The binder covered a patch of an S4 domain-containing protein from Anaerococcus, made up of a loop with exposed backbone, the largely hydrophobic face of the helix that follows it, and a nearby acidic turn flanked by phenylalanines. It was a 93-residue minibinder that met this surface with side chains from five strands. Every structure and binding effect described here was computed, not measured.

Target sequence: MEKIEFESEEIKLKDLLKATNIIPTGGLAKVIIKEEGVLLNGSPCFVAGKKLHKGDTVEFDDFSITIV

Starting binder sequence: EPILRSATLQFLSEKAMNVPFEFENGETVLVLIDEDGDKYILKFEWLQASGKLVKGTRTYLKSELPLDKNNPEKIEEKVLKAARQFVEDYKNQ

Predicted starting complex, target first:
């Protein structure tokens, strides 16, 4: 599991995956979230526009991203 | 085979990289590459022109797919070949 810390007050899930370069194409990020999903704080999330805040942790593939 | 528009290798960590391939027909294949011992694990996310998402995974011994991090252009070339093979294999199932 690769750990990433991302500084932000607020960011949408799809924008986080783009900003970290994990899924750097916006159309692909939306489709992947809606169809495959991510773990948000240990629970599946399929909402590409989900707003994330400090303390949230997103897991996708072998990545764990914590908003700081 | 669709015409490649762009590829840009991204080093995400010491053991992870990706290459998003964008093609002139509007399709995208993202290849997520993880290292695991003597292997590379390639995870494909293919967005077809129809909007359908196709996923796949291929595991290679590093001896079968030697990737030199000092030669990113060569990595892109080899991973593109793997991505095209994944697409072709899916079409022939």
């Amino acid at each position: 599991m690769e750990k990433i810390e991302f500084e932000s007050e607020e960011i949408k899930l799809k924008d986080l995956l783009k900003a970290t370069n994990i899924i750097p194409t916006g159309g692909l990020a939306k489709v992947i979230i809606k169809e495959e999903g991510v773990l948000l704080n240990g629970s599946p999330c399929f909402v590409a526009g989900k707003k994330l805040h400090k303390g949230d942790t997103v897991e996708f593939d072998d990545f764990s991203i914590t908003i700081v | 085979e669709p015409i490649l528009r762009s590829a840009t290798l991204q080093f995400l960590s010491e053991k992870a990289m990706n290459v998003p391939f964008e093609f002139e027909n509007g399709e995208t294949v993202l290849v997520l590459i993880d290292e695991d011992g003597d292997k590379y694990i390639l995870k494909f996310e293919w967005l077809q022109a129809s909007g359908k998402l196709v996923k796949g995974t291929r595991t290679y011994l590093k001896s079968e797919l030697p990737l030199d991090k000092n030669n990113p252009e060569k990595i892109e070339e080899k991973v593109l070949k793997a991505a095209r093979q994944f697409v072709e294999d899916y079409k022939n199932q």

Each trial made one replacement in the running best, which at first was the starting design.

## Trial 1: N18->I

Binder N18, on strand 2, hydrogen-bonded to the backbone of target N21 and I22. With isoleucine in its place, computed binding went down sharply, and the variant could not be placed reliably on the target. An isoleucine side chain cannot form hydrogen bonds, so the replacement probably removed an anchor to the loop.

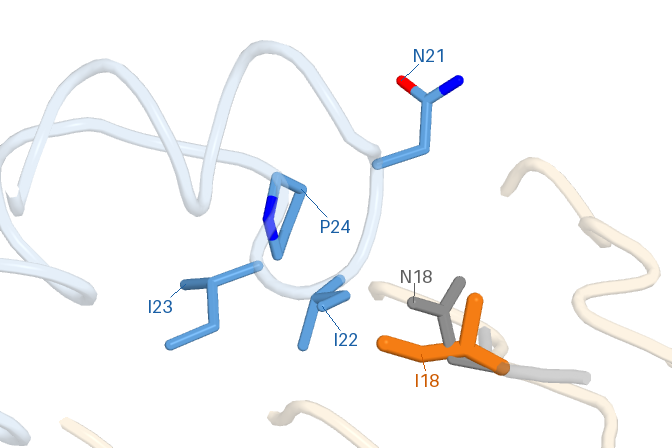
N18->I is shown beside target N21, I22, I23 and P24, with the old side chain in gray, the new one in orange and target residues in blue. These views use one predicted model apiece and draw its polar contacts as dashes; the description keeps to bonds found in a majority of the models.

## Trial 2: K43->R

Arginine replaced binder K43, a strand 4 residue that lay against target D61 and formed a salt bridge with it. The variant was a poorer predicted binder than the start. Its binding geometry was uncertain, so no contacts explained the loss. Since the positive charge remained, the size or shape of the guanidinium group may have been the problem.

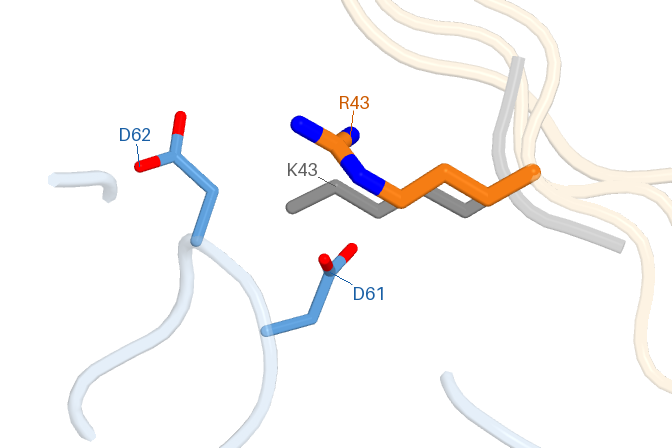
K43->R is shown with target D61 and D62.

## Trial 3: N18->L

This trial put leucine in place of binder N18, the hydrogen-bonding partner of the backbone at target N21 and I22. The modelled interface deteriorated severely, leaving no dependable bound arrangement. Leucine is closer to asparagine in shape than isoleucine is, so the two results together pointed to the missing amide as the likely cause.

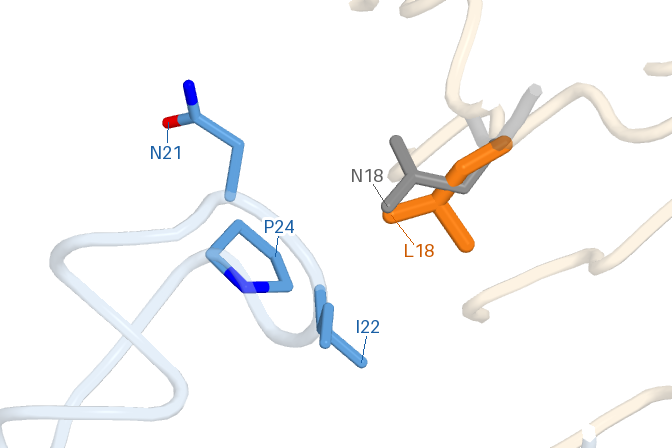
N18->L is shown with target N21, I22 and P24.

## Trial 4: L12->F

On strand 1, binder L12 rested against target N21, I22 and F63. Replacing it with phenylalanine was expected to reduce affinity. The prediction did not settle on a binding mode, but one plausible reading was that a rigid ring fitted poorly into a space that leucine already filled.

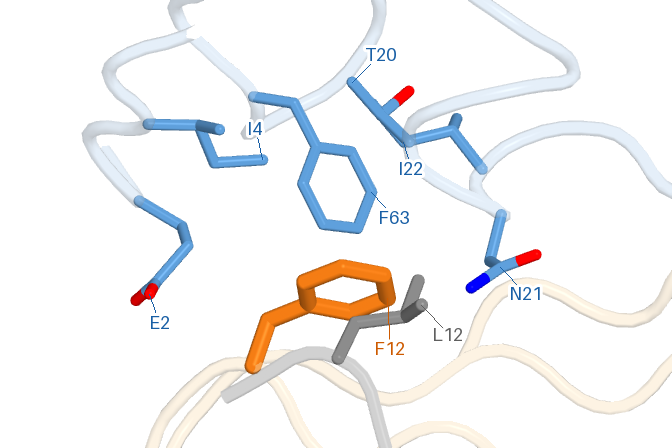
L12->F is shown among target E2, I4, T20, N21, I22 and F63.

## Trial 5: L30->F

Binder L30, on strand 3, touched target I23 and L28, where the loop leads into the helix. Phenylalanine here gave a much poorer predicted binder, whose position on the target was unclear. Both side chains are hydrophobic, which suggested that the extra bulk kept the two surfaces from closing.

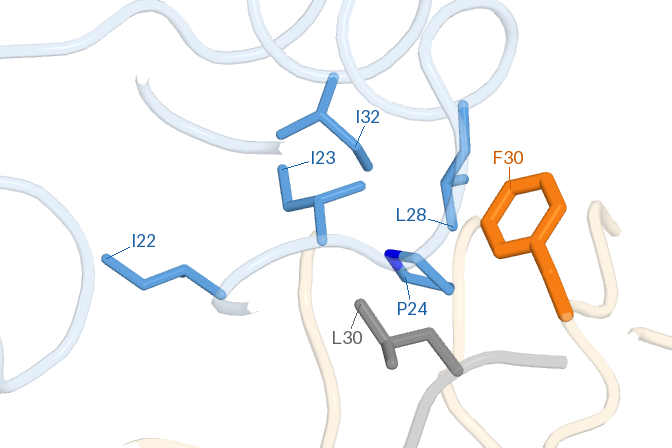
L30->F is shown with target I22, I23, P24, L28 and I32.

## Trial 6: T28->I

Isoleucine replaced binder T28, which only grazed target T25 and L28 from strand 3. Computed binding went down steeply, and no trustworthy complex emerged. Such light original contacts did not account for so large a loss. The threonine hydroxyl or its smaller size may have mattered.

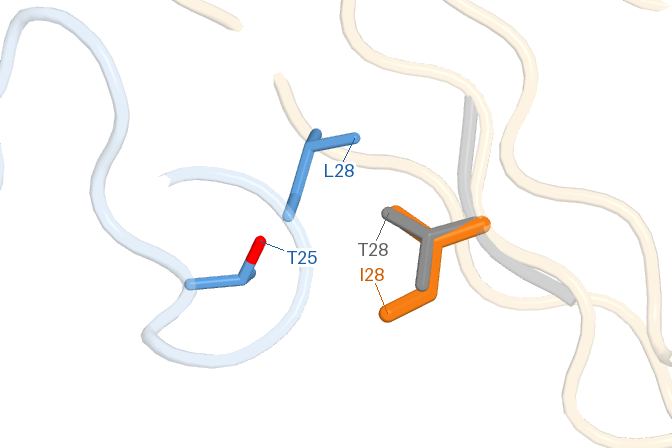
T28->I is shown near target T25 and L28, with the variant superimposed on the earlier design's pose.

## Trial 7: L53->N

Binder L53, on strand 5, sat against V31, I32 and E35 of the target helix. The change to asparagine was expected to reduce affinity greatly, so the starting design remained the running best. The variant's contacts could not be assigned with confidence. A polar amide was probably a poor cover for the hydrophobic side chains on this helix face.

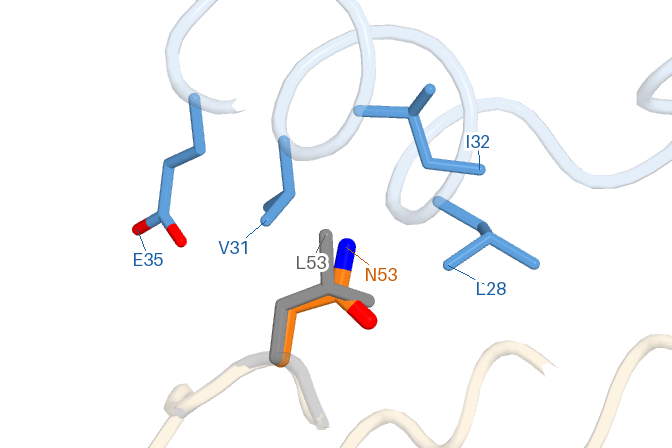
L53->N is overlaid on the earlier design's pose beside target L28, V31, I32 and E35.

## Trial 8: P20->F

Phenylalanine replaced binder P20, which touched target P24 from strand 2. The modelled interface improved greatly, and the variant became the running best.

F20 kept the contact with target P24 and also reached target T25 and L28. Elsewhere, binder L32 came to rest on target F60 and D61, while binder L47 lost touch with target V31. The ring probably helped by covering more of the loop, as aromatic faces tend to stack well on proline. Removing a proline from the binder's own strand may also have let the sheet settle differently, and this trial could not separate the two effects.

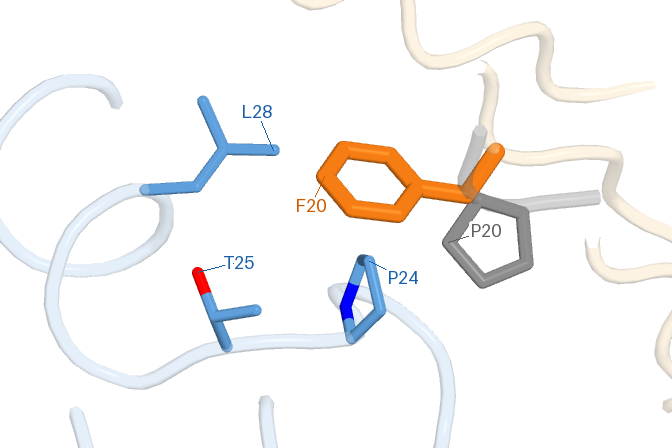
P20->F is shown with target P24, T25 and L28.

## Trial 9: E45->Y

Binder E45, on strand 4, leaned on target I32 and held its negative charge close to target E36. When it became tyrosine, computed binding went up by a large margin, and Y45 was carried forward with F20.

The tyrosine lay against both target I32 and E36 and hydrogen-bonded to the latter. Binder K55 stopped packing against target E36 but kept its salt bridge. The likely gain was twofold: a repulsion disappeared, and the new side chain offered a ring to the hydrophobic part of the helix and a hydroxyl to its acidic part.

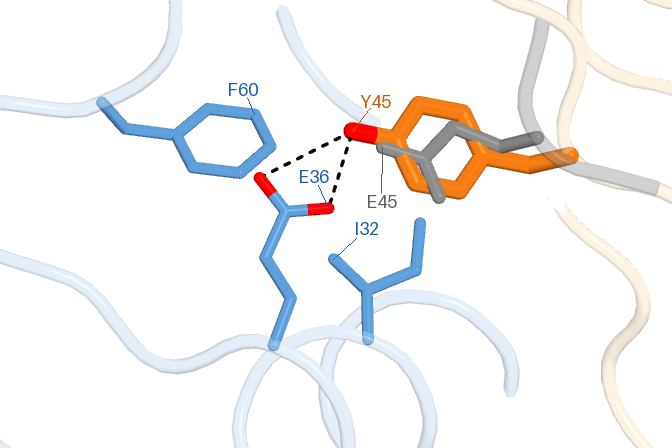
E45->Y is shown with target I32, E36 and F60.

## Trial 10: L47->I

Binder L47, on strand 4, contacted target L28 and had a borderline contact with target V31 that came and went between models. Its isomer isoleucine made a poorer predicted binder than the running best, so leucine stayed. I47 touched only target L28. Branching closer to the backbone probably shortened its reach along the helix.

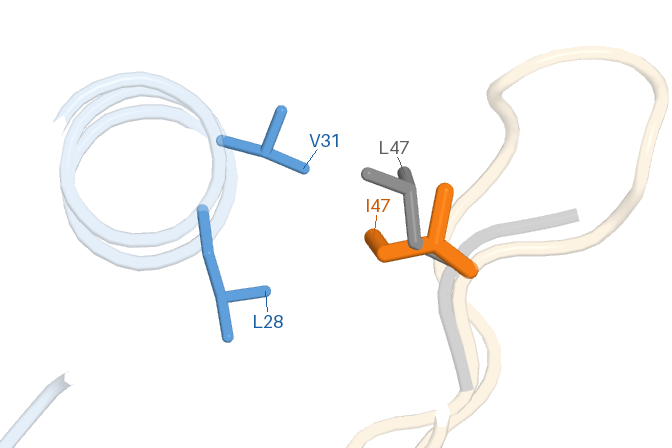
L47->I is shown with target L28 and V31.

## Trial 11: A16->H

Histidine replaced binder A16, a strand 2 residue that touched target F63. This was expected to enhance affinity, and the variant, which also carried F20 and Y45, took over as the running best.

H16 still met target F63, added contacts with target E2 and D62, and hydrogen-bonded to D62. Alanine had apparently left room unused, and an imidazole able to donate a hydrogen bond seemed well matched to this partly aromatic, partly acidic corner.

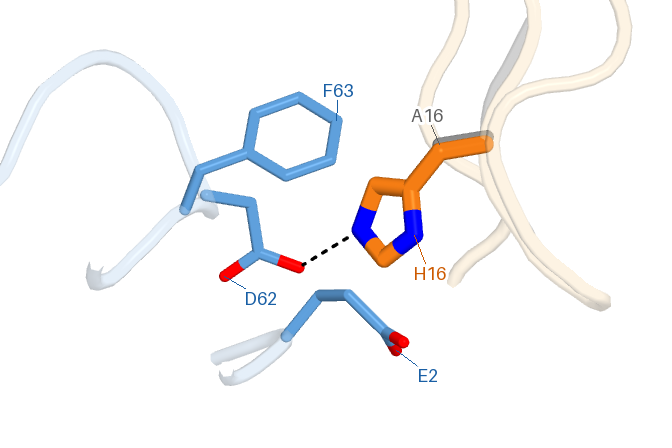
A16->H is shown with target E2, D62 and F63.

## Trial 12: Q10->L

Binder Q10, on strand 1, lay against target N21. With leucine there, computed binding was essentially unchanged, and the running best kept its glutamine. L10 made the same contact, suggesting that this spot had little preference between a polar and a nonpolar side chain of similar size.

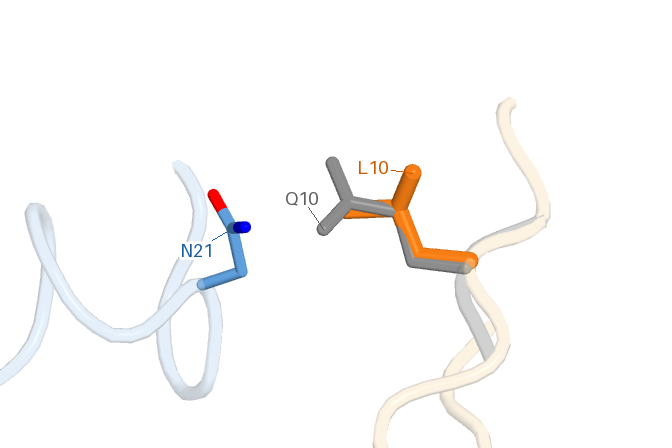
Q10->L is shown with target N21.

## Trial 13: S13->E

Glutamate replaced binder S13, which touched target E2 from strand 1. The modelled interface deteriorated, and the replacement was dropped. E13 contacted target E2 and I4, and binder F20 regained an intermittent contact with target L28. However, the new carboxylate sat close to that of target E2, and the repulsion probably outweighed the added packing.

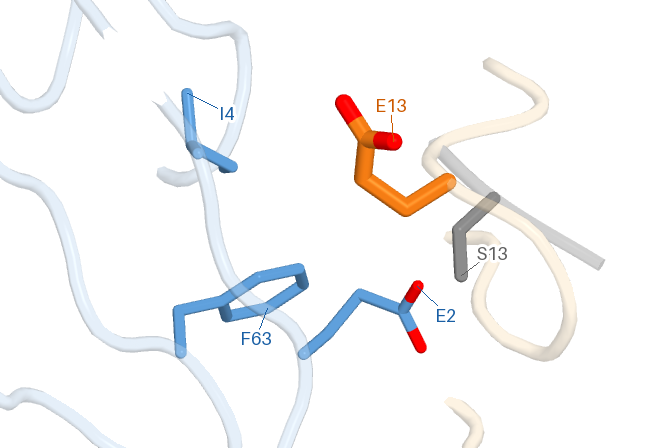
S13->E is shown with target E2, I4 and F63.

## Trial 14: K55->T

Binder K55, on strand 5, formed a salt bridge with target E36. Replacing it with threonine left predicted affinity about level, and the running best did not change. T55 made no consistent contact with the target. The salt bridge seemed to contribute little here, perhaps because water competed for it or because binder Y45 already engaged the same glutamate.

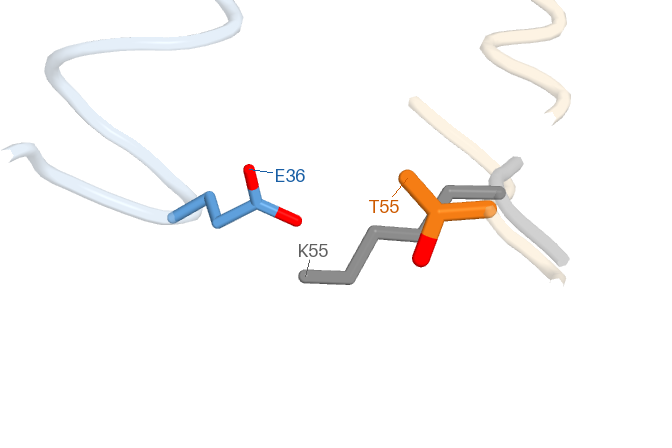
K55->T is shown with target E36.

## Trial 15: N18->Y

In the running best, binder N18 still hydrogen-bonded to the backbone of target N21 and I22. When tyrosine replaced it, computed binding went down, so asparagine was retained.

Y18 rested on target I22 and P24 without those hydrogen bonds. Binder L12 also lost its contact with target I22, and binder D34 was no longer close to the like charge of target D62. As with isoleucine and leucine, added nonpolar surface apparently could not stand in for an amide paired with the backbone. The loss was smaller this time, but the parent design differed too, so it did not show that tyrosine was the milder replacement.

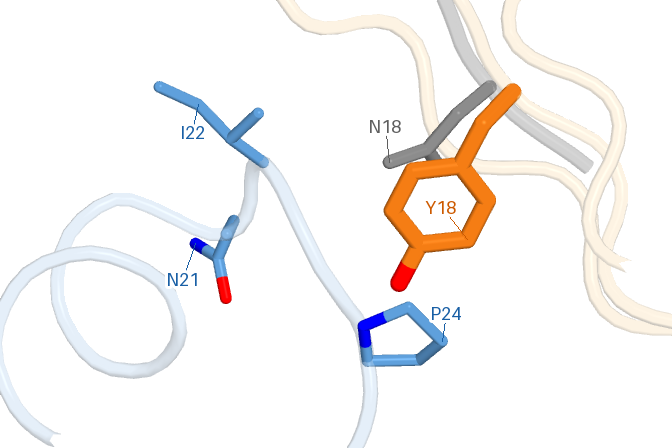
N18->Y is shown with target N21, I22 and P24.

## Trial 16: L32->E

Binder L32, on strand 3, sat against target F60 and D61. Glutamate at this position gave a far poorer predicted binder and was not kept.

E32 lost that packing and put a negative charge beside target D61. Binder H16 lost its hydrogen bond to target D62, and binder Y45 no longer lay against target E36. Other shifts looked favorable but did not compensate: binder Q10 and S13 hydrogen-bonded to target N21 and E2 respectively, binder F20 touched target L28, and binder D34 moved away from target D61. Trading a hydrophobic contact for a repulsion probably unsettled the wider interface.

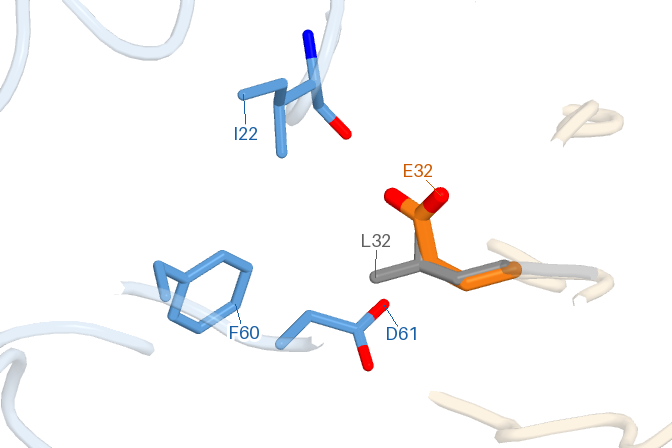
L32->E is shown with target I22, F60 and D61.

## The final design and what the target wanted

The best design overall came from trial 11. It carried P20->F + E45->Y + A16->H and was a far better predicted binder than the start, with a confidently modelled interface.

Final binder sequence: EPILRSATLQFLSEKHMNVFFEFENGETVLVLIDEDGDKYILKFYWLQASGKLVKGTRTYLKSELPLDKNNPEKIEEKVLKAARQFVEDYKNQ

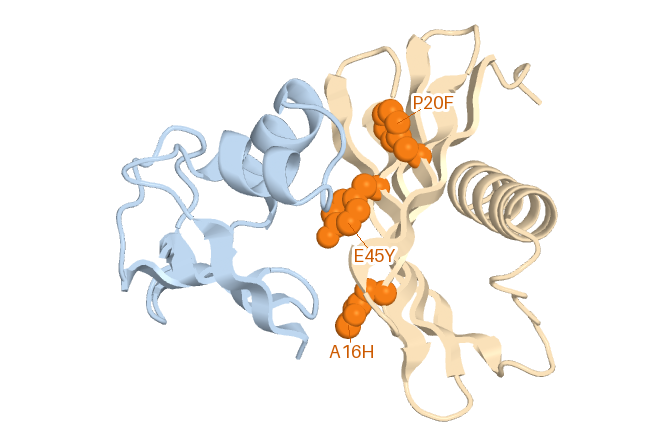
The whole final complex is shown with the target in pale blue, the binder in pale orange and the side chains that differ from the start as orange spheres.

The predictions favored a binder with a closely fitted set of leucines: L12 against target N21, I22 and F63, L30 where the loop meets the helix, L32 against target F60 and D61, and L47 and L53 along the helix. Alongside these, they favored asparagine at binder position 18 to hydrogen-bond with the loop backbone. The computed gains came from rings suited to their surroundings: binder F20 over target P24 and T25, binder Y45 across target I32 and E36, and binder H16 beside target D62 and F63, the last two pairing their packing with a hydrogen bond to an acidic residue. Lysine was preferred to arginine at binder position 43 and threonine to isoleucine at 28, while positions 10 and 55 each tolerated the one replacement tried.

The predictions argued against phenylalanine at binder positions 12 and 30, isoleucine at 47, a polar residue such as asparagine at 53, and giving up the amide at 18. They also disfavored glutamate at binder positions 13, 32 and 45, where it faced the negative charges of target E2, D61 and E36.